The target is a FeoA family protein from Staphylococcus aureus.

Target sequence: HGGVIPRNNEYKEKYITTILNYEPGDIVTIKRVRDNTDLLIYLSSKDISIGNEVEILSKDEMNKVIIINRNDYVIIVSYENAINMFAEK

Starting binder: MTEREKKLLKKVRKLKKEAGEEEKKAEAAGDKKKAKEFRLIKSAAEQMEIIITNLLYSAQSVETVEKYYDKALAKFEKAKAQ

In silico complex, binder last:
Amino acid sequence: HGGVIPRNNEYKEKYITTILNYEPGDIVTIKRVRDNTDLLIYLSSKDISIGNEVEILSKDEMNKVIIINRNDYVIIVSYENAINMFAEK
Amino acid sequence: MTEREKKLLKKVRKLKKEAGEEEKKAEAAGDKKKAKEFRLIKSAAEQMEIIITNLLYSAQSVETVEKYYDKALAKFEKAKAQ
Repeated sequence: HGGVIPRNNEYKEKYITTILNYEPGDIVTIKRVRDNTDLLIYLSSKDISIGNEVEILSKDEMNKVIIINRNDYVIIVSYENAINMFAEK
Repeated sequence: MTEREKKLLKKVRKLKKEAGEEEKKAEAAGDKKKAKEFRLIKSAAEQMEIIITNLLYSAQSVETVEKYYDKALAKFEKAKAQ
């Protein structure tokens, strides 16, 4: 007799990992940008779209920015925006 | 700011200015692909400028920023030659 209650929502767990949760040297693929049209437009202006790879270069805790690389273009992203950028290795 | 950082900043600012000029030329010529290439180069130079001047606690060394400057310059020269 199987249970009728759905198991844990794996989709939510898969998409809780933001680019802030990775370390310098990691190359990650952007999977989702949460509810922020201005962020999507900004990222597109930097040649970043869902499905694209970025490399994590450094995190600057004092200035609350993460520095990433996209196709040899260095990009600074605020922590406020980075928490809305979900990615996978 | 060290002399190495001052020299790099001067180079980065020059690249920003020149890429902006080339972006405008490409836009006027209707070459959207070339305009985008120069816009991305200008934007990268702006980010390098911010790192050098305002993010003193960045984990990036001046050597690492110099590496990205060299790559951006190479992209700039290639785009100009197209």

All structures and binding effects described here are computed predictions, and none has been measured.

Q: Are Y to D at binder position 57 and A to I at position 59 expected to raise or lower affinity?

A: They are expected to lower it sharply, so the starting design stays. Both sit in a loop, where Y57 rested against target M62 and A59 grazed target S58. The candidate cannot be placed reliably on the target, and the effects of the new charge and added bulk cannot be separated.

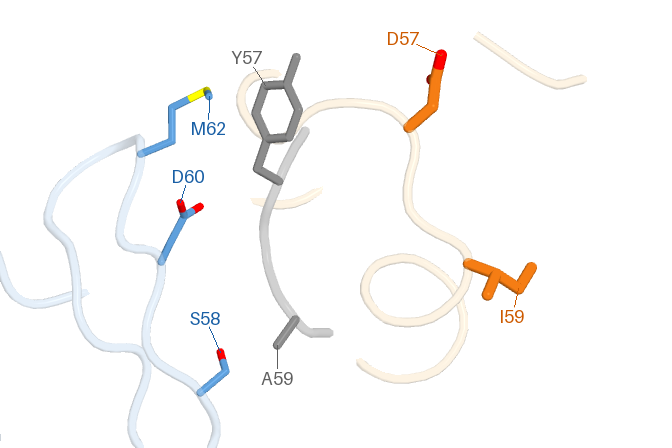
Substitutions at 57 and 59 overlaid on the earlier pose near target S58, D60 and M62, with old side chains gray, new ones orange and target residues blue. These views use one predicted model apiece and draw its polar contacts as dashes; only those that persist from model to model count as bonds in the text.

Q: Do K to E at position 36 and S to Y at position 58 improve binding?

A: No, predicted binding is far worse, and both are dropped. K36, in helix 2, formed a salt bridge with target D47, which glutamate would probably repel. Tyrosine may also crowd the loop, where serine only brushed target S58, D60 and I67. No dependable pose emerges to test either idea.

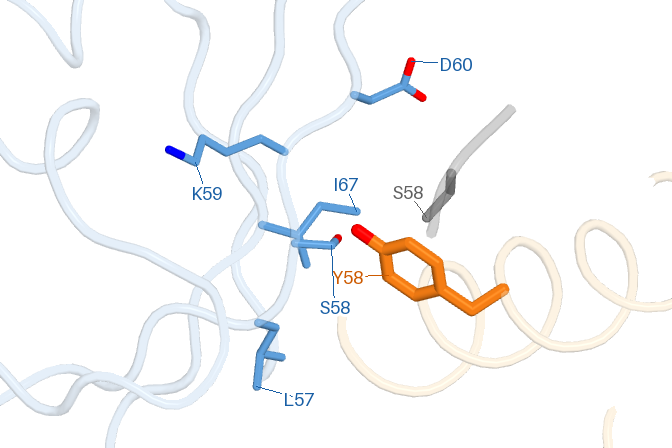
S to Y at 58 overlaid on the earlier pose near target S58, D60 and I67.

Q: How would you characterise the binding outcome of Y to L at position 57?

A: Predicted binding improves, making this the best design so far. Leucine gives up the contact with target M62 and finds no lasting replacement, while binder Y68 gains a hydrogen bond to target N69. The ring is evidently dispensable, though the local contacts do not explain the gain.

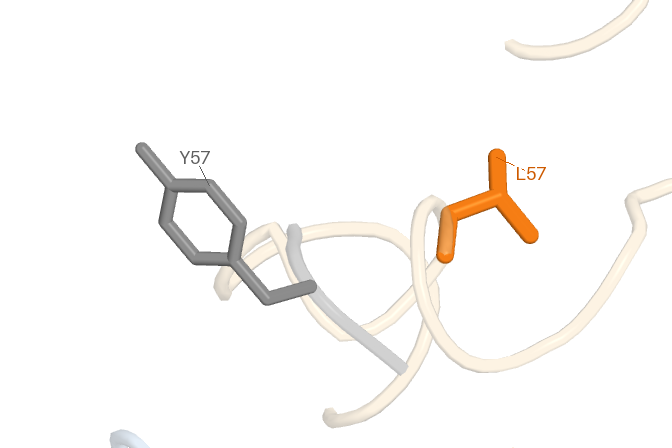
Y to L at 57, with the old binder overlaid on the new pose and no target residue close enough to draw.

Q: Is the binder improved by K to E at position 33 and Y to F at position 68?

A: It appears so in the model, and both carry forward. Position 33, in helix 2, has no stable target contact either way. In helix 3, F68 loses the hydrogen bond to target N69 but still lies against it and target L57, D72 and V74. Binder Q47 and I51 also gain hydrophobic neighbours. A nonpolar ring may suit this patch, although the charge reversal could contribute.

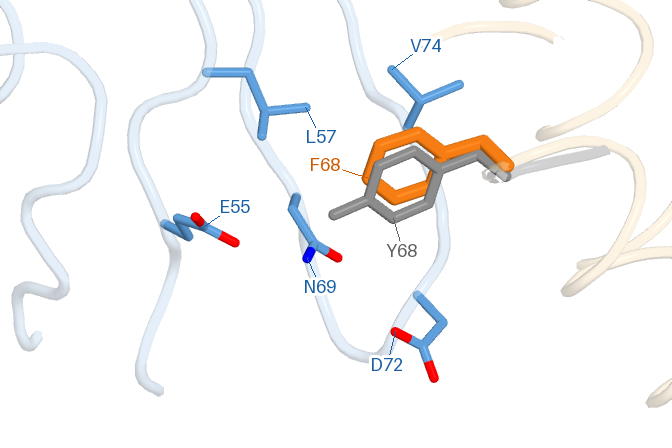
Y to F at 68 beside target L57, N69, D72 and V74.

Q: Is the candidate with L to V at position 40 and F to Y at position 68 stronger than the best design so far?

A: No, it is predicted to be much weaker and is discarded. No reliable pose is found. L40, in helix 2, lay against target K46, D47 and Y73, which shorter valine may fail to reach. Earlier designs tolerated Y68, so valine is the likelier culprit, though it is not tested alone.

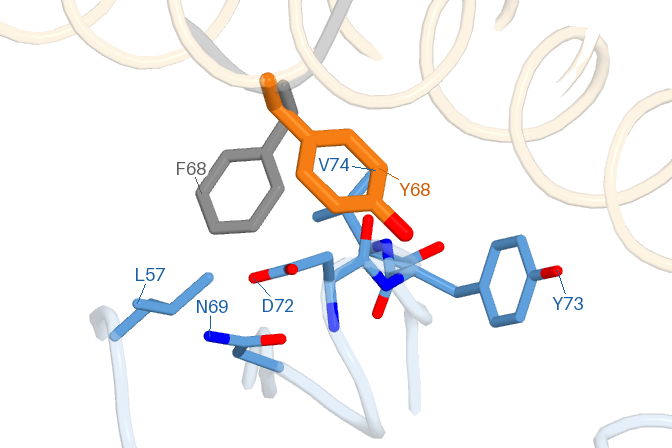
F to Y at 68 overlaid on the earlier pose near target L57, N69, D72 and V74.

Q: Do Q to D at position 47 and Q to I at position 60 make the binder bind better?

A: Yes, predicted binding rises greatly, and both are kept. In helix 2, binder D47 retains glutamine's hydrogen bond to the target I76 backbone and adds a salt bridge with target K46. In the loop, I60 trades a hydrogen bond to target S58 for hydrophobic contact with target L57, while still touching target I67. Binder R39 also gains a hydrogen bond to the target S45 backbone. Both substitutions match their surroundings chemically, so either could drive the gain.

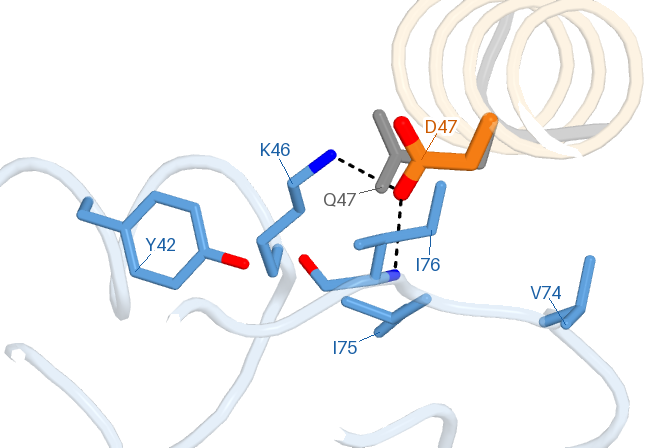
Q to D at 47 beside target Y42, K46, V74, I75 and I76.

Q: Is I to L at position 51 expected to enhance or reduce affinity?

A: It is expected to do neither, so I51 stays. Both isomers reach from helix 2 to target I67 and I76, and leucine also touches target V74. This hydrophobic strand surface seems to accept either shape.

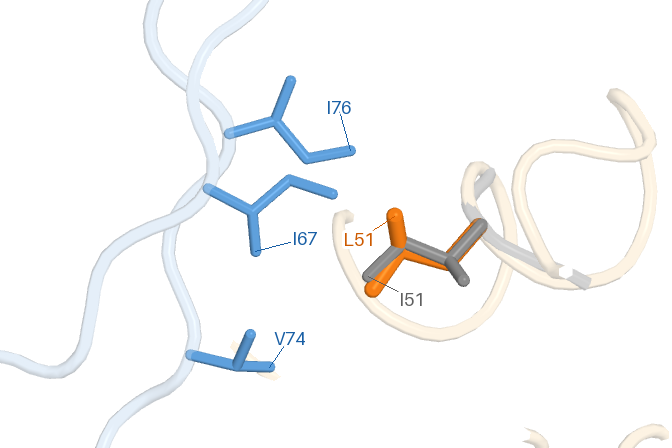
I to L at 51 beside target I67, V74 and I76.

Q: Does I to V at position 41 improve binding?

A: No, it is roughly neutral in the prediction and is not adopted. This helix 2 position goes from skimming target Y73 to resting against it, while binder K75 loses contact with target D72. The small shifts may offset each other.

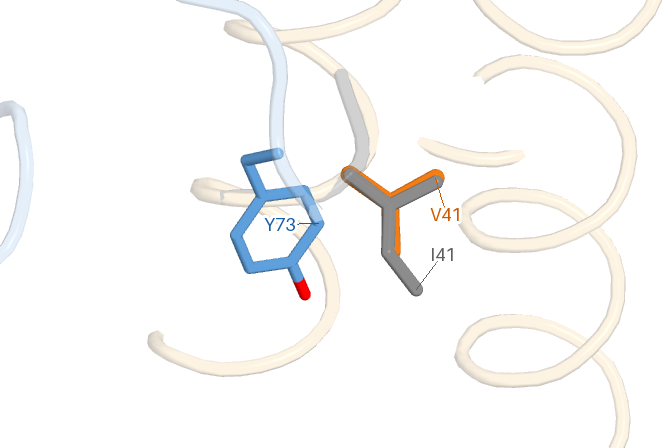
I to V at 41 beside target Y73.

Q: What is the binding outcome of A to L at position 59 and K to M at position 75?

A: Predicted binding is impaired, and neither is kept. L59 makes the same contacts as alanine, with target S58 and D60, but nearby binder L56 loses target N63. In helix 3, M75 still touches target D72 and Y73 but cannot make lysine's hydrogen bond to the target N71 backbone. Either loss could matter.

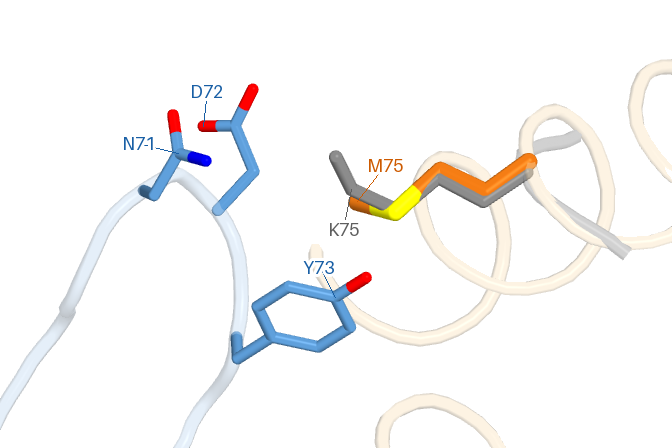
K to M at 75 beside target N71, D72 and Y73.

Q: Is the binder improved by E to L at position 37 and A to S at position 59?

A: Apparently not; predicted binding hardly changes, and both are left behind. Position 37, in helix 2, only grazes target Y73 either way. S59 forms a hydrogen bond to target D60 but loses the backbone one to target S58, plausibly an even trade.

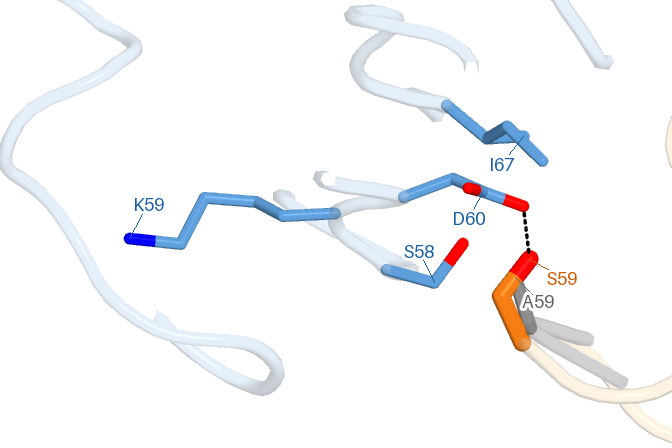
A to S at 59 beside target S58, K59, D60 and I67.

Q: Is the candidate with S to D at position 43 and D to Y at position 47 a stronger binder?

A: No, it is modelled as weaker and is set aside. In helix 2, D43 turns serine's hydrogen bond with target K46 into a salt bridge. Y47 forms hydrogen bonds to target Y42 and K46, but loses aspartate's salt bridge and its bond to the target I76 backbone. Moving the charge one turn along the helix apparently does not compensate.

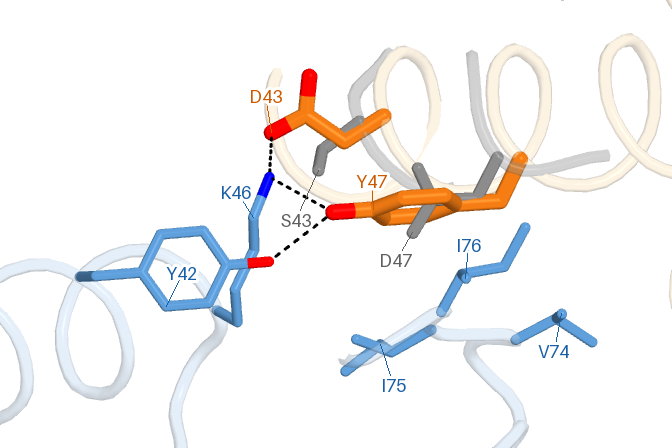
Substitutions at 43 and 47 beside target Y42, K46, V74, I75 and I76.

Q: Do D to L at position 47 and I to N at position 51 make binding better?

A: No, computed binding is far worse, so both are rejected. The binder shifts to a different pose, with L47 against target L40 and S49, and N51 only skirting target L40 and I50. Losing both the polar anchor and the hydrophobic contact with target I67 and I76 probably undoes the original fit.

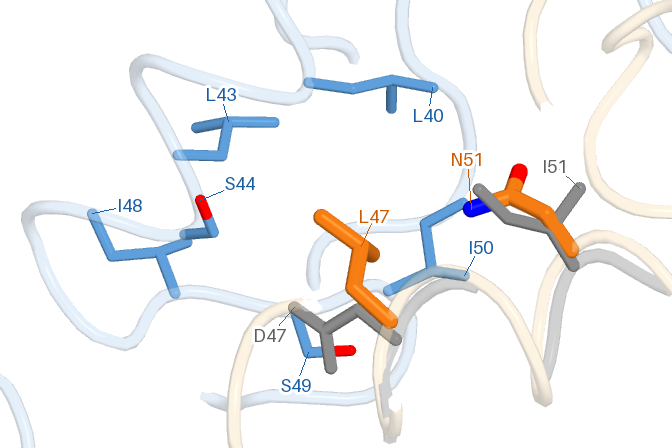
Substitutions at 47 and 51, with the old binder overlaid on the new pose near target L40, S49 and I50.

Q: Is I to E at position 50 expected to raise or lower affinity?

A: Neither is expected, and I50 remains. Both side chains touch target I76 from helix 2. Glutamate's carbon stem may supply enough contact while its charge stays in water.

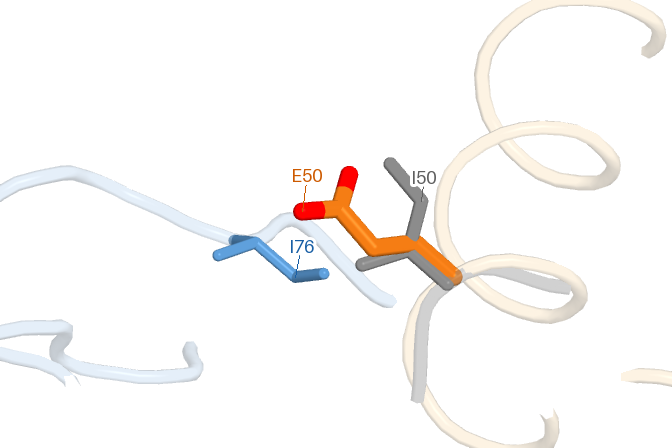
I to E at 50 beside target I76.

Q: Do D to T at position 47 and A to V at position 59 improve binding?

A: No, they worsen predicted binding and are dropped. T47 lies against target V74, I75 and I76 but loses the salt bridge and backbone hydrogen bond. V59 keeps alanine's contacts. The missing polar bonds are a plausible cause, though valine is not ruled out.

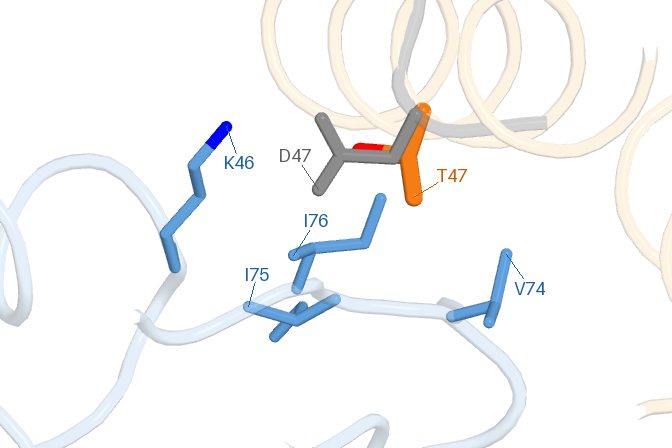
D to T at 47 beside target K46, V74, I75 and I76.

Q: How would you characterise L to R at position 40 with A to S at position 44?

A: Binding is predicted to suffer, and neither carries forward. In helix 2, S44 touches target Y73 as alanine did. R40 gains a hydrogen bond to the target K46 backbone but loses contact with target D47. Binder K36 and R39 also lose their bonds to target D47 and S45, suggesting that arginine unsettles its neighbours.

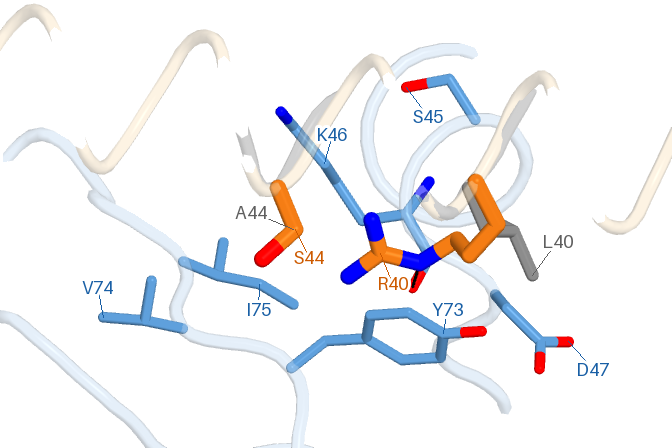
Substitutions at 40 and 44 beside target S45, K46, D47 and Y73.

Q: Is the binder improved by D to E at position 47 and L to R at position 56?

A: It seems not; predicted binding is about the same, and neither is adopted. E47 preserves the salt bridge with target K46 and the bond to the target I76 backbone, suggesting that either acid serves. In the loop, R56 loses leucine's contacts with target D60 and N63, while binder L55 picks up target N63 and I76.

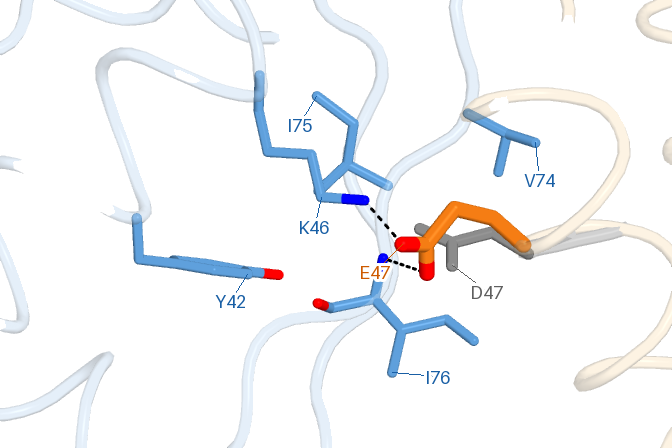
D to E at 47 beside target K46, V74, I75 and I76.

The best design overall carries E33, D47, L57, I60 and F68, and is predicted to bind far better than the start.

Final binder: MTEREKKLLKKVRKLKKEAGEEEKKAEAAGDKEKAKEFRLIKSAAEDMEIIITNLLLSAISVETVEKFYDKALAKFEKAKAQ

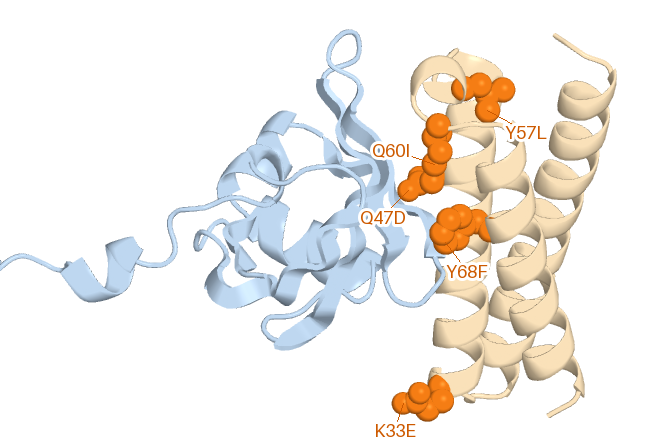
The final complex, with the target pale blue, the binder pale orange and side chains that differ from the start as orange spheres.

The predictions favor an acid at binder position 47, bridging to target K46 and bonding to the target I76 backbone. Around it they favor hydrophobic cover for the target's strands: isoleucine or leucine at 51, isoleucine at 60 and phenylalanine at 68. They also support leucine at 40 against target K46 and Y73, lysine at 36 facing target D47, and lysine at 75 near target N71 and D72. Leucine is preferred over tyrosine at 57, while 41 and 50 tolerate the changes tried.

Candidates fare worse in the predictions when they replace the acid at 47 with an uncharged residue, reverse the charge at 36, replace L40, put asparagine at 51 or enlarge 59 beyond serine. Each of these changes came paired with another, so they are cautions rather than isolated causes.